# Shaping a minibinder against signal peptidase I

Our target is signal peptidase I from Euzebyales, possibly just one domain of it. Enzymes of this family cut signal peptides from exported proteins.

Here is the target: MPARETWCPRLWTGLSVVLAVVAFTRSSGPWRVAVEGLSMAPALLPGDRLLVRPARRPRRGDLVVIRDPSEPNRWVIKRVAALPGEQVVAAGRALSAGAGLVVLGDNGAHSTDSRHYGAVPLRAVHGRVWYRYAPAERCGRLPAR

And here is our starting binder, 70 residues long: QFDEADEEFFLSFFRFIKRGRDEGEYRAKVAEFERRFGVRFTPELYAVFKEMDDPEAAVELAKSLIEQAQ

Co-folded model of the target and the binder:
Amino acid sequence: MPARETWCPRLWTGLSVVLAVVAFTRSSGPWRVAVEGLSMAPALLPGDRLLVRPARRPRRGDLVVIRDPSEPNRWVIKRVAALPGEQVVAAGRALSAGAGLVVLGDNGAHSTDSRHYGAVPLRAVHGRVWYRYAPAERCGRLPAR
Amino acid sequence: QFDEADEEFFLSFFRFIKRGRDEGEYRAKVAEFERRFGVRFTPELYAVFKEMDDPEAAVELAKSLIEQAQ
């Protein structure tokens, strides 16, 4: 597709189906997202339907929606691994949160995350995932434990 | 606390959502839900429950929403 015609307004592109809903309803929360990709497998699988709410103070282990630092027109879901002032060891490397957050995908082989782009600022967190409402066999609170 | 009467009320509300109907009835039912549980029932939540088919799963989500509002 011609990049100019399909990219012009960010909120209407097919790549932003999940993110367009987030952009229009974020202040009202909770809002819906659908999982795409494998970076959070097996905890989150493609096609999972999730509820997100505003995140005021993320905690370690929270599932957060952030703008993808490596592709700024995308939103991604990652897990908070370190809070401000903390460090975490991932794949044999120490990652420092500094004033922000270290975020990691659960599926390391398929995740671009803080192992690649470092800590993300707190203001980059647009919401916290707290529930999977579909499919029925995987419904429940998130994080599971 | 979400008791048996709350569950009966919610299941009636859920059945109403699954039927789909006119705007006036919708607003009245939503206002009743919001008064009873003290939580806002947004168009996003309507879409969520409209998509869900399992009443037990819907009750569990409703409990979670109400608990978080408290």

The site lies mostly on the target's strands, where Leu51, Trp130, Tyr131 and Tyr133 offer hydrophobic surface and several arginines offer positive charge. The binder meets it with helices 3 and 4.

All the structures are computed, and every verdict on binding is a prediction from a modeled interface, not a measurement. Each step edits the best design so far, which we call the reference, and is compared with it.

## The aromatic patch and its arginines

Step 1 is Glu51Phe+Leu61Val. On helix 3, binder Glu51 forms a salt bridge with target Arg49 and a hydrogen bond with Tyr133. On helix 4, Leu61 rests against target Leu51, Trp130 and Tyr131. The pair is predicted to be severely damaging. No reliable pose emerges, so we can only suspect lost charge pairing, thinner packing, or both.

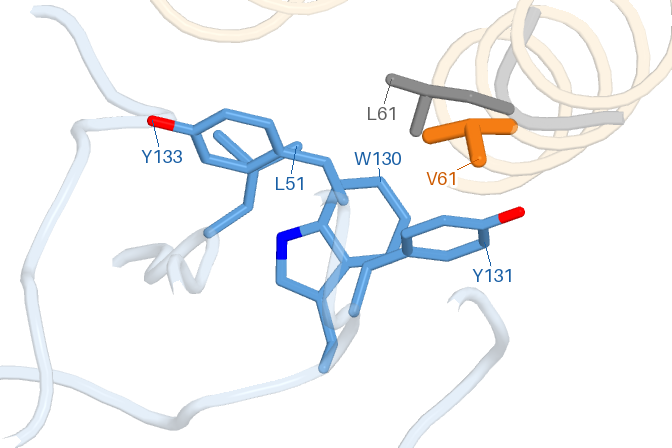
Leu61Val is laid onto the earlier pose beside target Leu51, Trp130 and Tyr131, with the old side chain gray, the new one orange and target residues blue. These views use one predicted model apiece and draw its polar contacts as dashes; a bond that most other predictions lack is treated as absent in the text.

Step 2 is Val48Ala+Gln68Glu. Val48, on helix 3, touches target Arg32 and Tyr133; Gln68, on helix 4, hydrogen-bonds to target Arg53 and leans on Trp130. This design comes out ahead in the prediction and becomes the reference. Ala48 now sits against target Leu51 and Tyr133, while Glu68 keeps Trp130 and forms a salt bridge with target Arg128. A closer fit or the added charge could each be responsible.

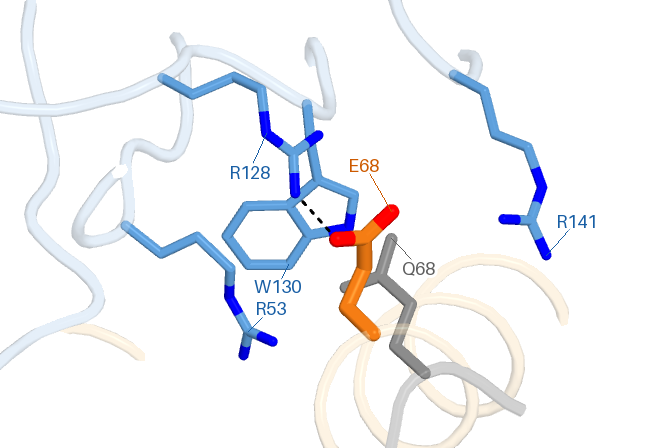
Gln68Glu appears with target Arg53, Arg128, Trp130 and Arg141.

Step 3, Glu67Ala, replaces the helix 4 partner of target Arg141. The variant is predicted to bind more weakly. Ala67 has no lasting contact, the pose shifts, and the salt bridges to target Arg49 and Arg128 go too. Glu67 may therefore help position the whole binder.

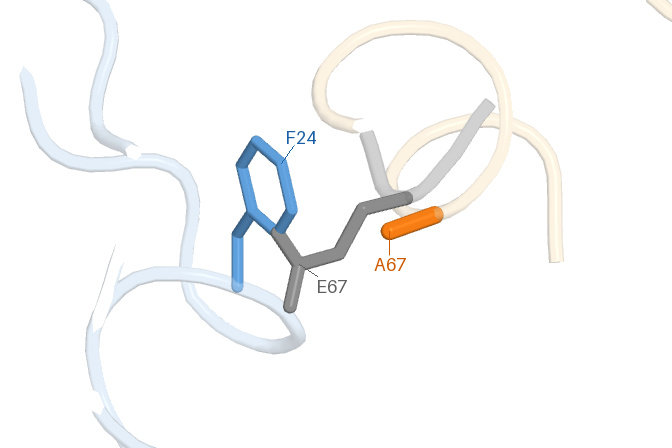
Glu67Ala is shown with target Phe24, the old binder laid onto the new pose.

In step 4, Ala47Glu changes a helix 3 residue lying against target Arg32. The prediction is about level, so the reference stays. Glu47 touches the same arginine without forming a salt bridge: neighboring opposite charges do not necessarily pair.

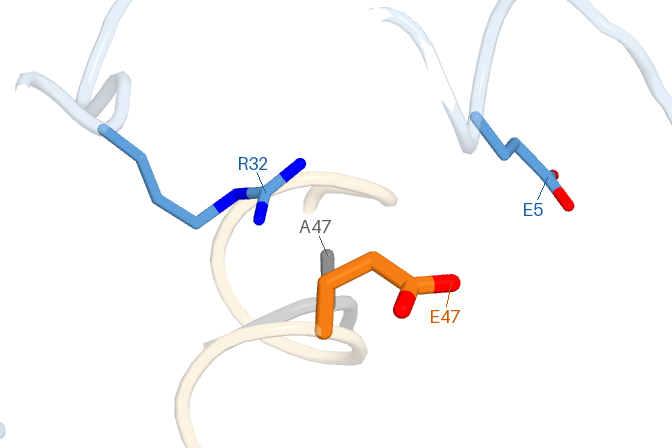
Ala47Glu appears with target Glu5 and Arg32.

Step 5 is Lys63Leu+Glu67Asp, on helix 4. Lys63 only grazes target Arg141, while Glu67 pairs with it. By the model, this variant is far less likely to bind, and it cannot be placed with confidence. Aspartate keeps the charge but may lack the reach, although Leu63 could also be to blame.

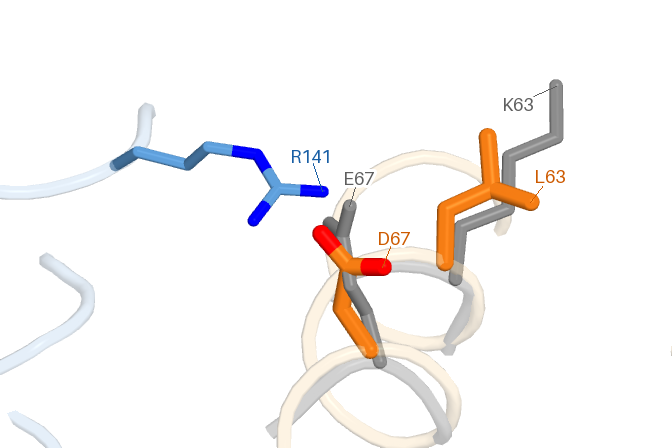
Lys63Leu+Glu67Asp is laid onto the earlier pose beside target Arg141.

Step 6 is Ala48Ser+Glu68Arg. Ala48 meets target Leu51 and Tyr133, and Glu68 meets target Arg128 and Trp130. The design comes out behind in the prediction. In a different pose, Ser48 hydrogen-bonds to the backbone of target Tyr133, and Arg68 just brushes target Arg32. Plausibly, a positive charge is unwelcome beside Arg128, or a hydroxyl suits the hydrophobic patch poorly.

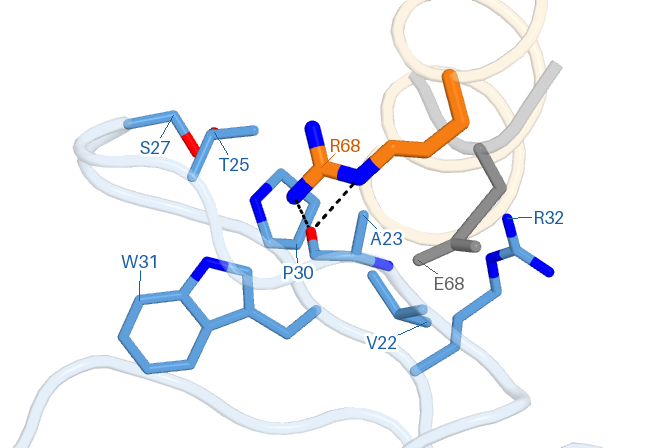
Glu68Arg is shown with target Pro30, Trp31 and Arg32, the old binder laid onto the new pose.

Step 7 brings Ala57Pro+Glu67Lys to helix 4. Ala57 skims target Tyr131, and Glu67 holds target Arg141. Weaker binding is predicted. The binder again sits differently, with Pro57 against target Trp130 and Tyr131, and Lys67 hydrogen-bonded to the backbone of target Gly29. Repulsion from Arg141 is a likely cause, though proline may also alter the helix.

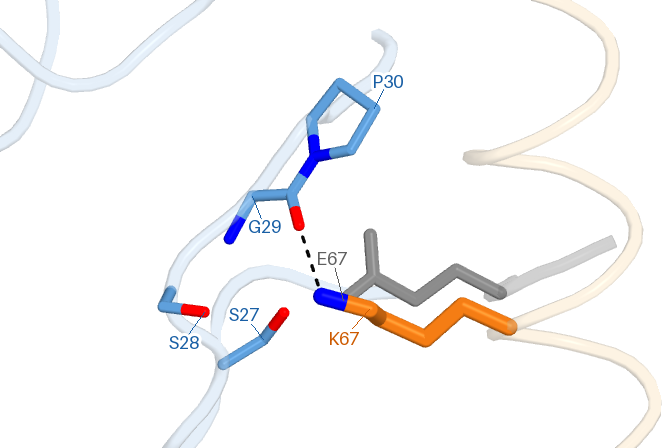
Glu67Lys is shown with target Ser27 through Pro30, the old binder laid onto the new pose.

Step 8 is Ser64Lys. This helix 4 serine hydrogen-bonds to target Trp130 and touches Tyr131 and Arg141. The edit is predicted to be tolerated, but is not carried forward. Lys64 lies against both rings, close to the like charge of Arg141, and binder Glu67 and Glu68 lose their salt bridges. New contacts, including a bridge from binder Glu51 to target Arg32, may compensate.

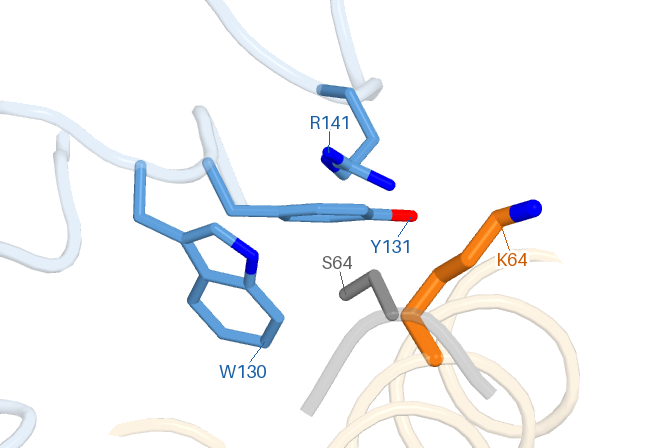
Ser64Lys appears with target Trp130, Tyr131 and Arg141.

## Around helix 3 and the tip of helix 4

Step 9, Arg40Thr, changes a loop residue in faint contact with target Ser27. Predicted binding hardly moves, and the reference stands. Thr40 makes no lasting contact, suggesting that the arginine contributes little.

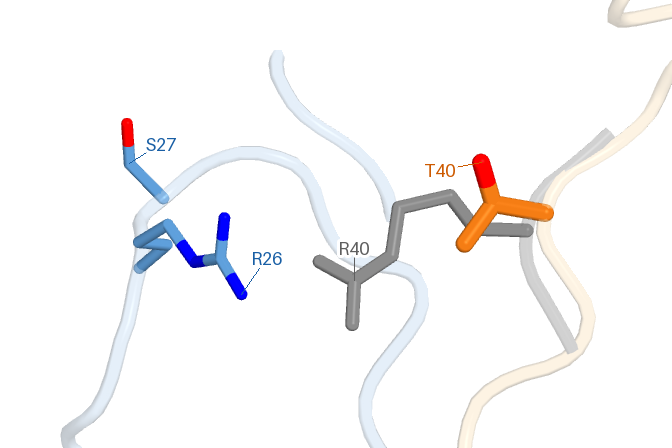
Arg40Thr appears with target Arg26 and Ser27.

Step 10 is Lys50Ser, at a helix 3 position with no regular target partner. The two designs come out about even in the prediction, so we keep lysine. Ser50 finds no partner either. Binder Ala48 and Glu51 gain contacts with target Arg32, to no evident benefit.

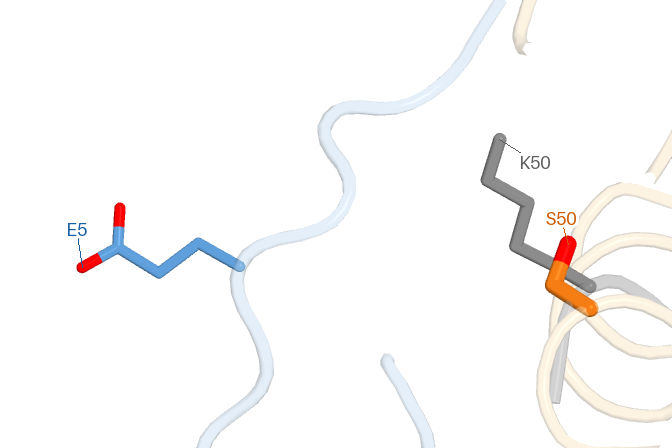
Lys50Ser appears with target Glu5.

With step 11, Ala47His, we return to the alanine beside target Arg32. By the model, binding is about as likely as before, and alanine stays. Histidine touches that same arginine, so this position seems to have room for quite different side chains.

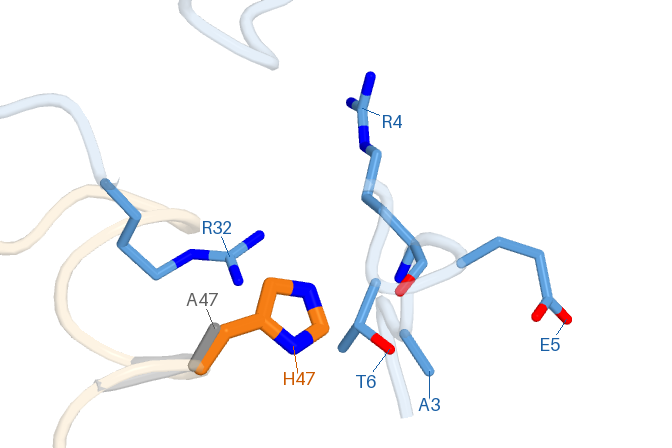
Ala47His appears with target Ala3 through Thr6 and Arg32.

Step 12 is Ala69Asp, at the end of helix 4, where alanine just reaches target Arg53. The edit is predicted to be neutral and is set aside. Asp69 forms no stable contact, which probably explains why the extra charge earns nothing.

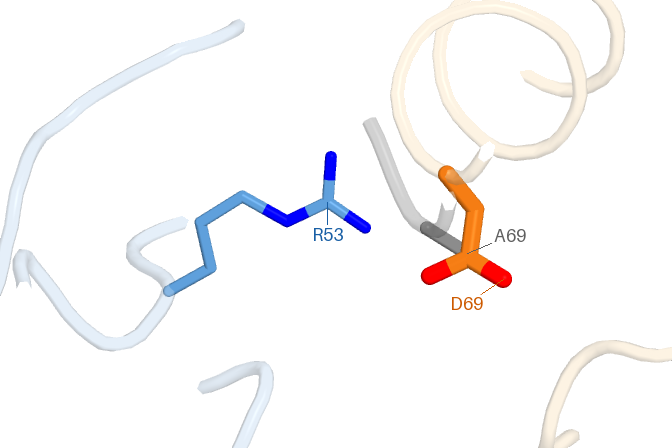
Ala69Asp appears with target Arg53.

## The binder's hydrophobic side chains

Step 13 is Leu45Val. This helix 3 leucine rests on target Pro30 and Leu51. The prediction is essentially unchanged, as is our reference. The shorter valine reaches only Pro30, so the second contact appears dispensable.

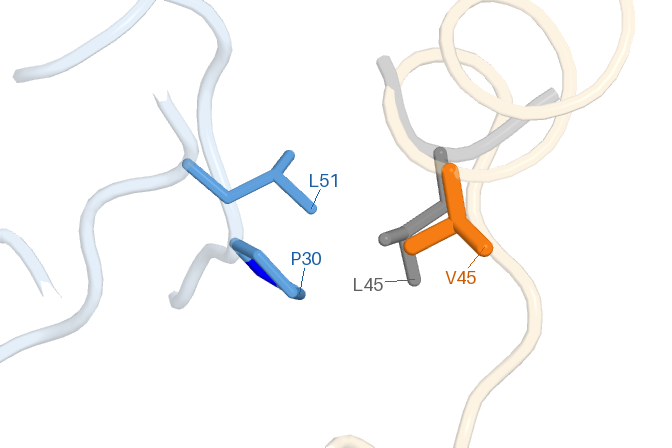
Leu45Val appears with target Pro30 and Leu51.

Step 14 is Arg40Lys+Leu61Ile. Arg40 grazes target Ser27, and in this reference Leu61 sits against target Leu51 and Tyr131. The combination is predicted to be damaging. Lys40 has no lasting contact. Ile61 keeps both partners and adds target Trp130, but neighboring contacts rearrange, and binder Glu67 loses target Arg141. Since position 40 accepts threonine, suspicion falls on isoleucine, whose branch near the backbone may reseat helix 4, but this edit is not tested alone.

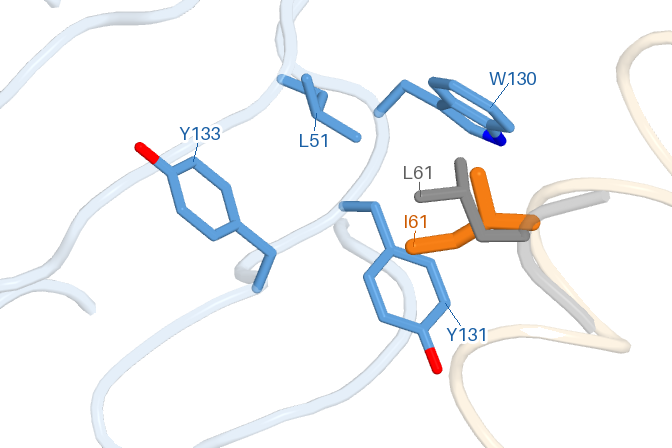
Leu61Ile is shown with target Leu51, Trp130 and Tyr131, the old binder laid onto the new pose.

Step 15, Met52Tyr, changes a loop residue that touches target Tyr133. The variant comes out far behind in the prediction, with no trustworthy pose to inspect. Perhaps a rigid ring cannot fit where flexible methionine does.

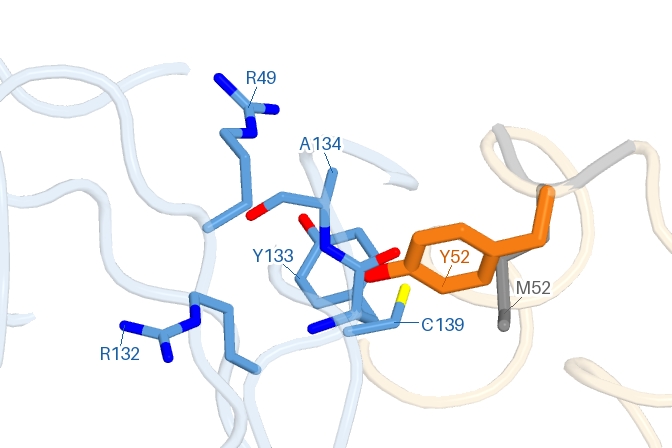
Met52Tyr is laid onto the earlier pose beside target Arg49, Arg132 and Tyr133.

## The target strand at Trp31 and Arg32

Step 16 is Glu44Asp. On helix 3, Glu44 lies against target Trp31 and Arg32, making both a salt bridge to the arginine and a hydrogen bond to its backbone. The variant is predicted to bind more tightly and becomes the reference. Asp44 gives up that hydrogen bond but keeps the rest. Meanwhile, binder Thr42 gains a hydrogen bond to the backbone of target Pro30, and the backbone of binder Leu65 gains one to target Arg53. The shorter acid may let the binder settle more favorably.

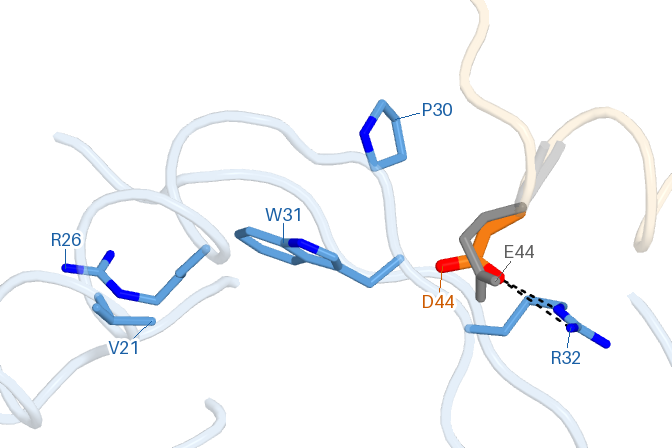
Glu44Asp appears with target Pro30, Trp31 and Arg32.

Step 17 is Asp44Glu+Glu60Lys. Asp44 engages target Trp31 and Arg32, while Glu60, on helix 4, skims target Tyr131 and Arg141. The prediction is roughly a tie, so the reference holds. Glu44 recovers its backbone hydrogen bond as Thr42 loses its own. Lys60 hydrogen-bonds to the backbone of target Cys139, and binder Glu68 pairs with target Arg141. Such gains may offset the return to glutamate.

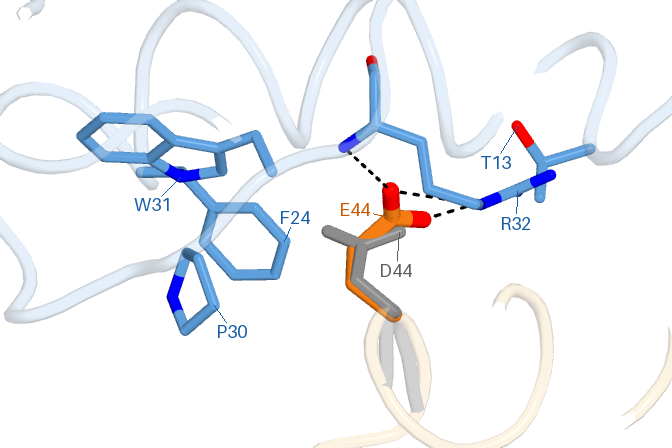
Asp44Glu is shown with target Pro30, Trp31 and Arg32, the old binder laid onto the new pose.

## The whole interface

Our best design is the one from step 16, carrying Glu44Asp+Val48Ala+Gln68Glu. It comes out far ahead of the start in the prediction, with a confidently modeled interface.

Here is its sequence: QFDEADEEFFLSFFRFIKRGRDEGEYRAKVAEFERRFGVRFTPDLYAAFKEMDDPEAAVELAKSLIEEAQ

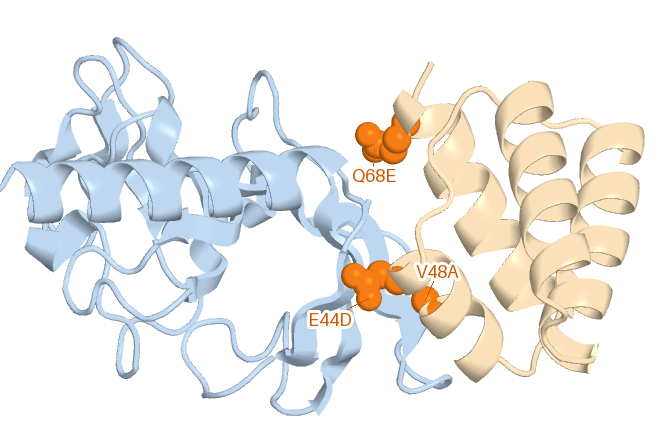
The final complex shows the target in pale blue and the binder in pale orange, with Glu44Asp, Val48Ala and Gln68Glu as orange spheres.

So what does this target want? The predictions favor acids placed to meet its arginines: binder Asp44 with target Arg32, Glu51 with Arg49, Glu67 with Arg141, and Glu68 with Arg128. Single edits support the choices at 44 and 67, while the evidence at 51 and 68 comes from pairs.

Against target Leu51 and the aromatic patch, they favor a small alanine at binder position 48 and leucine at 61, with Ser64 and Leu65 meeting target Trp130 and a flexible methionine kept at 52. Binder position 45 accepts leucine or valine, and positions 40, 47, 50, 64 and 69 tolerate the single edits tried.

The predictions argue against removing the acid at binder position 67 or putting a bulky ring at 52. More tentatively, because those edits come in pairs, they discourage positive charge at 67 or 68, a shorter acid at 67, serine at 48, phenylalanine at 51, and valine or isoleucine at 61.